The target is a VapC45 PIN-like domain-containing protein from Gammaproteobacteria.

Target sequence: MQIFIDENLSRNIALALHHLQTLLPEQHTIQHAIDKFGGYGTPDEIWLKTLIDEGNWVILSKDKFDKNAPEIHAFRAAGIPIFHLDKQWSKHSGWEEAMRLLKWWPDISRLVNSATQPMWYEVLWAHNPKLKGRPLKK

Starting nanobody (VHH), numbered sequentially along the chain: QVQLQESGGGLVQPGGSLRLSCAASGSIDEILRMGWYRQAPGKQRELVAAIGESGSANYADSVKGRFTISRDNAKNTVYLQMNSLKPEDTAVYYCTAILLDTLEVYWGQGTQVTVSS

A model of the two together, with the target as the first chain:
Amino acid sequence: MQIFIDENLSRNIALALHHLQTLLPEQHTIQHAIDKFGGYGTPDEIWLKTLIDEGNWVILSKDKFDKNAPEIHAFRAAGIPIFHLDKQWSKHSGWEEAMRLLKWWPDISRLVNSATQPMWYEVLWAHNPKLKGRPLKK
Amino acid sequence: QVQLQESGGGLVQPGGSLRLSCAASGSIDEILRMGWYRQAPGKQRELVAAIGESGSANYADSVKGRFTISRDNAKNTVYLQMNSLKPEDTAVYYCTAILLDTLEVYWGQGTQVTVSS
């Protein structure tokens, strides 16, 4: 799978995860928004529609997407699961975010291909991985 | 309003083929992505195949190499060629479409596919 990391998470964290993914059995690639779109500040409308058009994406984002908004229904129809980093992630340093993401990344990597339907995973700021998912709403 | 009309479902023997079609009509400017989901009795609805306006296609692992999705953008129509059908492919198949401008999602009524001796 291709894992998209929005620009609200550090590009350097995305690059580190991309390289470290080779140590895991799953064959994922990780791409940051700046690298996919050639710069900072790509409007949400543009990158959302591009990912939906392409399909075969997983989204890791701090964006709170309204759970009843058209975007969520479109992600479900496109087969795109979401890993949402809750508000607590923005209250920590980039180094702390990196350490915590690396700790959870093996579980995230496994979950990417395990479901038969697109899932919403809440990624809580916790010492131990807490990745409980639910199907994206219809 | 947008309406999705599926066709091509039916009864087929194992190893047989079917071609599903879905035409979108109504107040449509452009469709970003079209696809097919299926739901067997007692199971969750699952993605089968989908295709974007660019022609980018995705398949569930269970159908790769057997099913082919295509679309005709001028006709707002998506097709699913299903070859080498197996009893486990038995389900109601639902067409879906995501509109480009609004990201609104529409679902068809479903068409039954039954693979049985």

All structures and binding effects described here are predicted, and none is measured.

## Design 1

L32I+G52S ranks far worse than the starting nanobody, which remains the baseline. In CDR1, binder L32 rests against target helix residues K49, I52 and D53, while G52 in CDR2 just grazes target D53. The variant cannot be placed reliably. Branching near the backbone at position 32, or a side chain at 52, may crowd the helix.

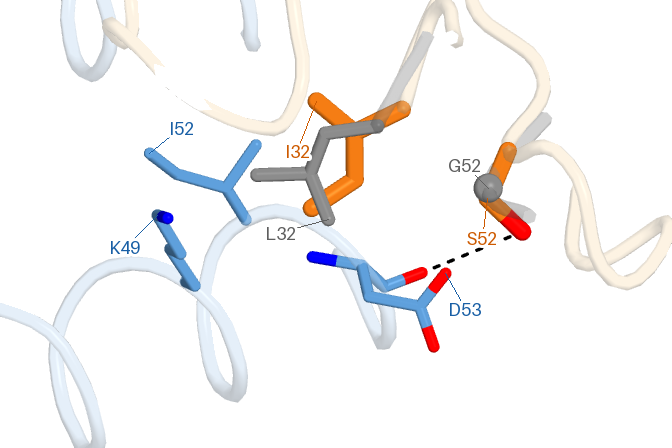
L32I+G52S, with old side chains in gray, new ones in orange and target K49, I52 and D53 in blue. Throughout, dashed lines are the polar contacts of just the one model drawn; a bond that most other predictions lack is treated as absent in the text.

## Design 2

L32A+R33V is predicted to be strongly deleterious. In the baseline, CDR1 residue R33 hydrogen-bonds to the backbone of target I52 and D53 and lies against I52 and A78. A valine side chain cannot make those bonds, and alanine offers less nonpolar surface than binder L32. Either loss could explain why no dependable complex emerges.

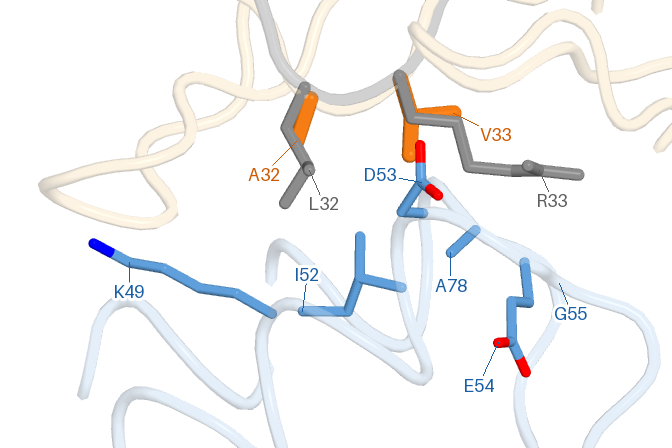
L32A+R33V overlaid on the baseline pose, with target K49, I52, D53, E54, G55 and A78.

## Design 3

E53Y+D101S is predicted to be neutral and is not kept. Binder residue 53, in CDR2, bonds to target D53 through its backbone, which tyrosine also does. Residue 101 in CDR3 only skims target K49 in either form, so neither side chain appears essential. Elsewhere, binder N58 gains a hydrogen bond to target N56.

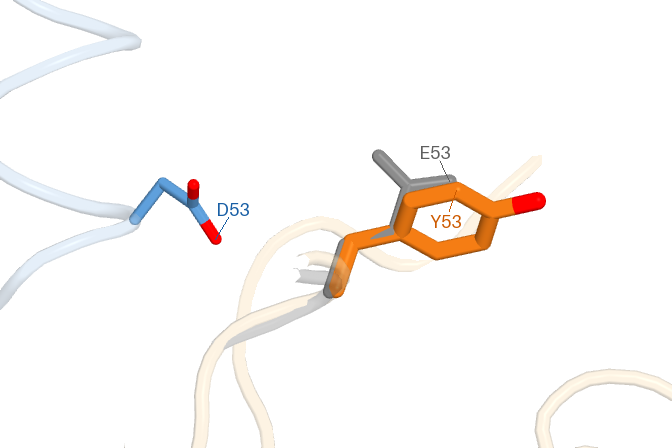
E53Y beside target D53.

## Design 4

G52S+L100N comes out far behind in the prediction, with no reliable placement. CDR3 residue L100 bonds to target K49 through its backbone, which asparagine could in principle preserve. Suspicion therefore falls on G52S, shared with design 1, although a contribution from L100N cannot be excluded.

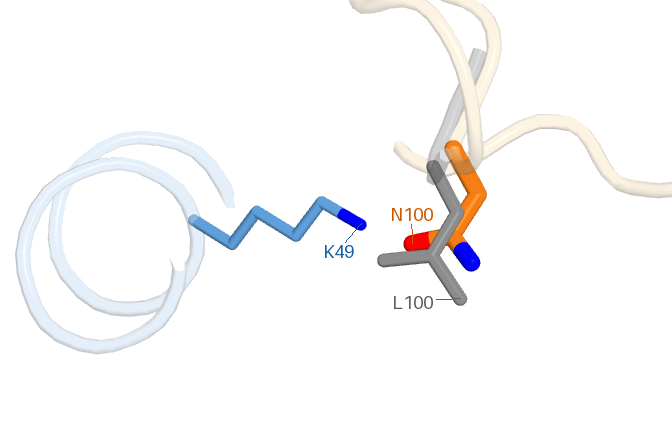
L100N beside target K49.

## Design 5

N58Q+V105A is predicted to improve binding and becomes the baseline. In CDR2, N58 lies against target loop residues G55 and N56, whereas the longer glutamine hydrogen-bonds to both the backbone and side chain of N56. In CDR3, V105 contacts target H73, A74 and A77, but alanine keeps only H73. Binder L103 also loses contact with target I52, P70 and E71. The new bonds may outweigh the lost packing, though neither substitution is tested alone.

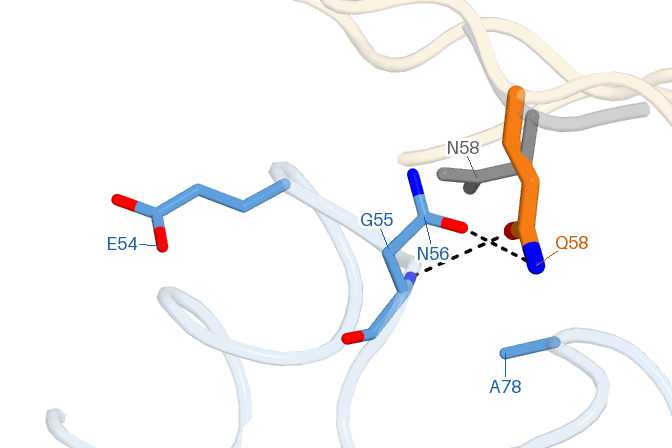
N58Q with target E54, G55, N56 and A78.

## Design 6

G52F+D101Q is expected to hurt binding severely. Binder G52 and D101 make only glancing contact with target D53 and K49, respectively, yet the variant has no credible docked arrangement. Since position 101 accepts serine in design 3, the likelier cause is an aromatic ring where glycine leaves little room.

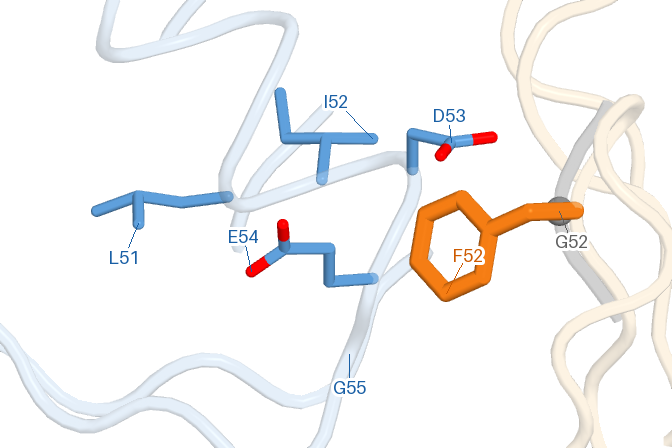
G52F overlaid on the baseline pose, with target L51, I52, D53, E54 and G55.

## Design 7

With L32Y+L103P, the design ranks far worse and its position on the target is uncertain. Both leucines contact target K49 in the baseline, and L32 also meets target I52 and D53. Tyrosine may be too bulky there, while proline may distort CDR3 by restricting its backbone.

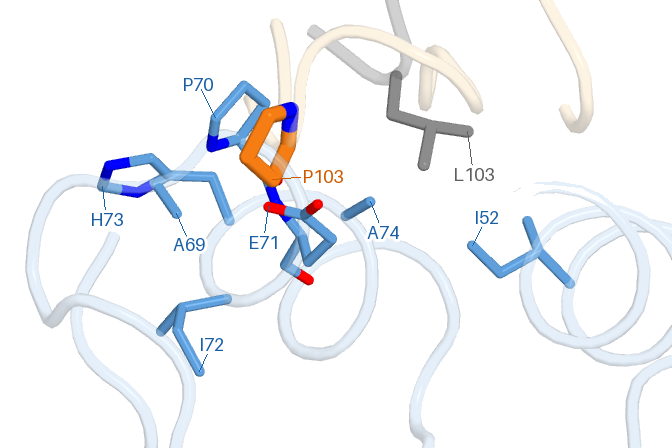
L103P overlaid on the baseline pose, with target I52 and A69 through A74.

## Design 8

S56I+A57T comes out ahead in the prediction and is carried forward. CDR2 residue 56 trades a hydrogen bond to the backbone of target E54 for packing against that residue, while position 57 has no persistent contact before or after. Binder R33 shifts a bond from the backbone of target D53 to that of A78. Added nonpolar contact or a stiffer CDR2, now with two more β-branched residues, might account for the gain.

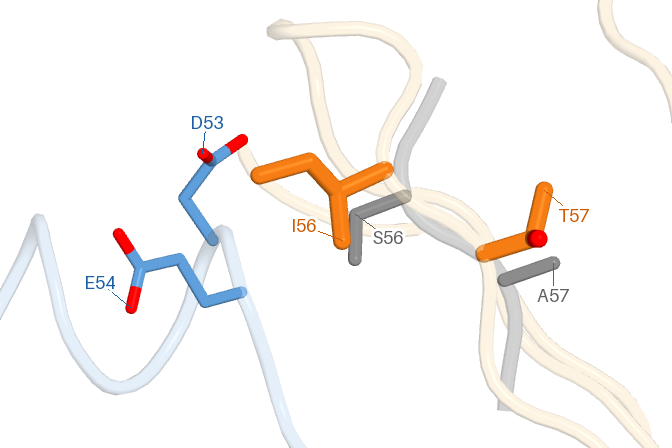
S56I+A57T with target D53 and E54.

## Design 9

R33E+G52Y is predicted to impair binding greatly, and no convincing complex results. Binder R33 donates hydrogen bonds to the backbone of target I52 and A78. Glutamate cannot do so, and it brings negative charge toward target D53 and E54. Tyrosine in place of binder G52 may also collide with the helix.

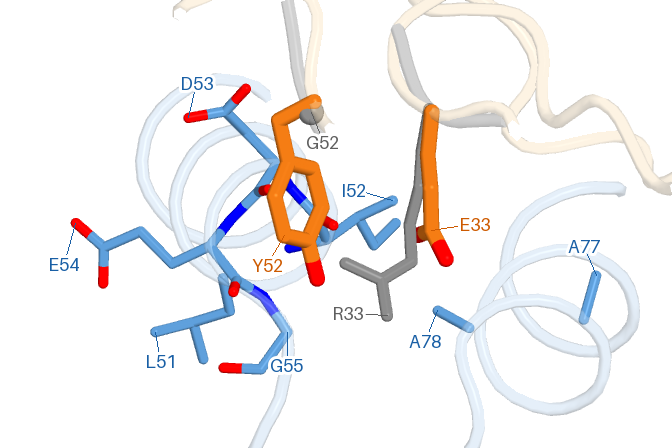
R33E+G52Y overlaid on the baseline pose, with target L51 through G55, A77 and A78.

## Design 10

I56K+A105N ranks worse. The lysine still lies against target E54 and adds a salt bridge to it, the asparagine reaches target A77 as well as H73, and binder L103 regains target I52. These added contacts do not explain the decline. One possibility is the cost of removing water from polar side chains at the interface.

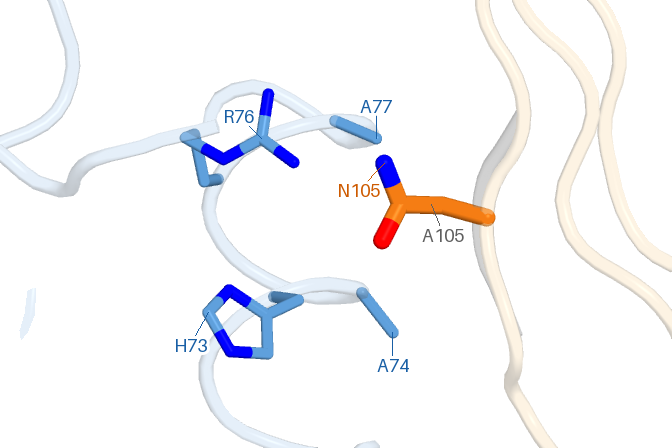
A105N with target H73, A74, R76 and A77.

## Design 11

For L32D+E53P, the predicted effect is strongly deleterious, and the binding mode is unresolved. Aspartate puts a negative charge where binder L32 meets the nonpolar I52 and acidic D53 of the target. Proline lacks an amide hydrogen and could break the backbone bond from binder residue 53 to target D53.

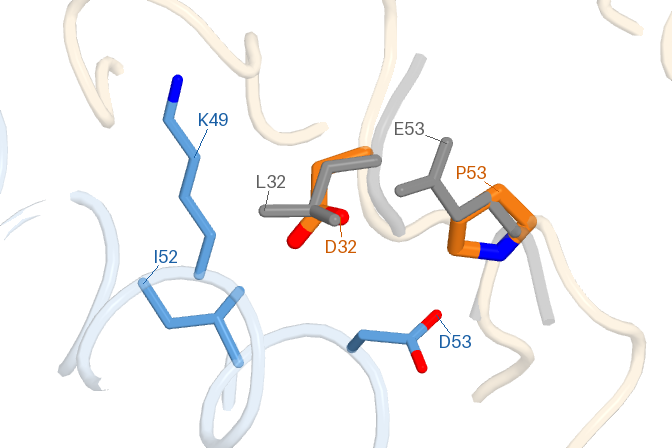
L32D+E53P overlaid on the baseline pose, with target K49, I52 and D53.

## Design 12

G52D+S54D falls far behind in the prediction and cannot be positioned with confidence. In the baseline, CDR2 residue S54 bonds to target D53 through both backbone and side chain, with binder G52 close by. The new carboxylates would probably repel that aspartate, and the serine hydroxyl is lost.

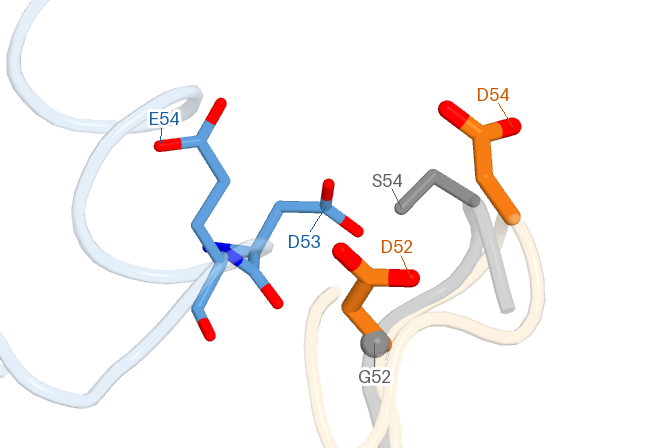
G52D+S54D overlaid on the baseline pose, with target D53 and E54.

## Design 13

I56N+I98Y is expected to hurt binding badly, leaving no trustworthy model of the complex. CDR3 residue I98 sits on a nonpolar patch formed by target I52, A74, A77 and A78, where tyrosine may not fit. Asparagine at binder position 56 may also give up the isoleucine's packing against target E54.

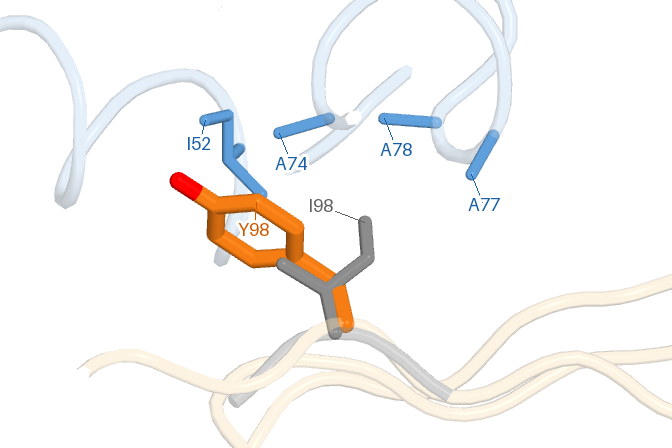
I98Y overlaid on the baseline pose, with target I52, A74, A77 and A78.

## Design 14

E53K+I98M is predicted to impair binding. Lysine keeps the backbone bond to target D53 and removes a nearby like charge. Methionine contacts target I52 and A74 but no longer A77 or A78. Binder Y37 loses its bond to the target R76 backbone and its packing with A77, and binder A105 leaves target H73, although L103 gains target A74. Because position 53 tolerates tyrosine, a poorer fit of methionine seems the likelier cause.

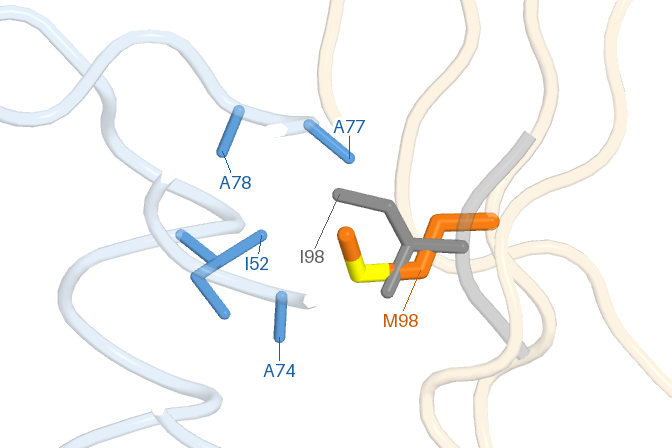
I98M with target I52, A74, A77 and A78.

## Design 15

I56S+Q58N, which restores two starting residues, ranks worse. Serine still contacts target E54. Where binder Q58 lies against target N56, asparagine contacts G55 and N56 and bonds to the E54 backbone. Binder R33 switches from the target A78 backbone back to that of D53. The result agrees with designs 5 and 8, but the contacts offer no clear reason for it.

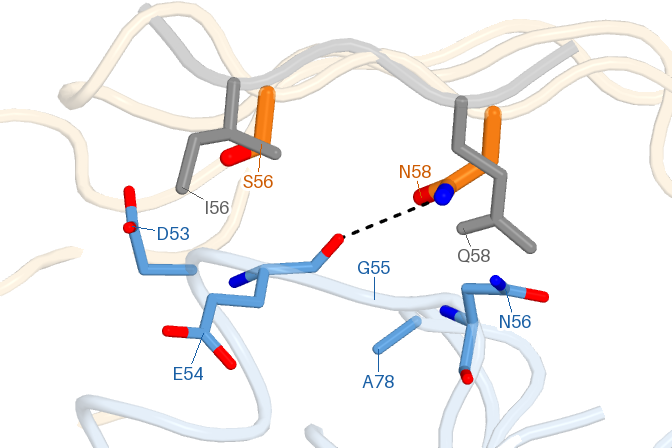
I56S+Q58N with target D53, E54, G55, N56 and A78.

## Design 16

E53Q+T96Y is predicted to be beneficial and becomes the baseline. Glutamine retains the backbone bond to target D53 without the like charge. In CDR3, T96 scarcely reaches target A77, whereas tyrosine lies against it and bonds to its backbone. Binder R33 again exchanges target A78 for D53 as a bonding partner, and L103 regains target I52. Binder Y37 loses a bond to the target G79 backbone, and A105 loses its packing with target H73. Charge relief and the tyrosine's reach may both contribute.

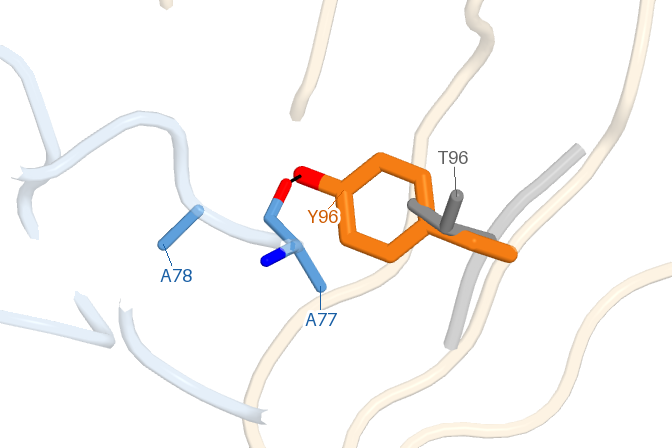
T96Y with target A77 and A78.

## Design 17

I56S+A105V comes out level in the prediction, so the baseline stands. Serine keeps contact with target E54, and valine covers target H73, A74 and A77, where alanine only brushes H73 and A77. Binder W107 loses its contact with A77. The substitutions may each matter little, or their effects may cancel.

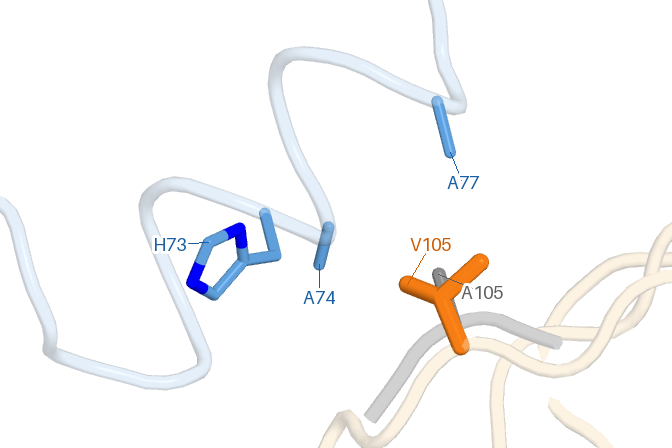
A105V with target H73, A74 and A77.

## Final design and target preferences

The best overall is design 16, carrying E53Q+S56I+A57T+N58Q+T96Y+V105A. It ranks far better than the starting nanobody, and its interface is predicted with confidence.

Final sequence: QVQLQESGGGLVQPGGSLRLSCAASGSIDEILRMGWYRQAPGKQRELVAAIGQSGITQYADSVKGRFTISRDNAKNTVYLQMNSLKPEDTAVYYCYAILLDTLEAYWGQGTQVTVSS

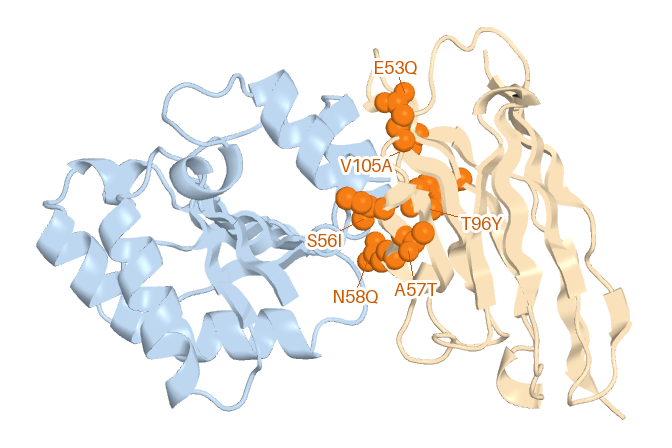
The final complex, with the target in pale blue, the binder in pale orange and side chains that differ from the start as orange spheres.

Along the target helix from K49 to E54, the predictions favor a medium-sized nonpolar residue at binder position 32 (leucine), a long hydrogen-bond donor at 33 (arginine), glycine at 52 and a small hydroxyl at 54 (serine). Binder position 53 acts through its backbone and accepts uncharged glutamine or tyrosine. I56 and Q58 of the binder suit target E54 and N56, while the L100 backbone and nonpolar L103 engage target K49.

Around target A74, A77 and A78, the favored arrangement is a branched aliphatic residue at binder position 98 (isoleucine), with tyrosines at 37 and 96 bonding to the target backbone and W107 resting against A77. Position 105 accommodates small nonpolar alanine or valine.

The predictions disfavor designs that replace binder L32, R33 or G52, add acidic residues near target D53, put proline at binder position 53 or 103, or lengthen the side chain at 98. Extra polar contacts, even a salt bridge, do not ensure a better rank. Because substitutions always come in pairs, each single-position preference remains an inference.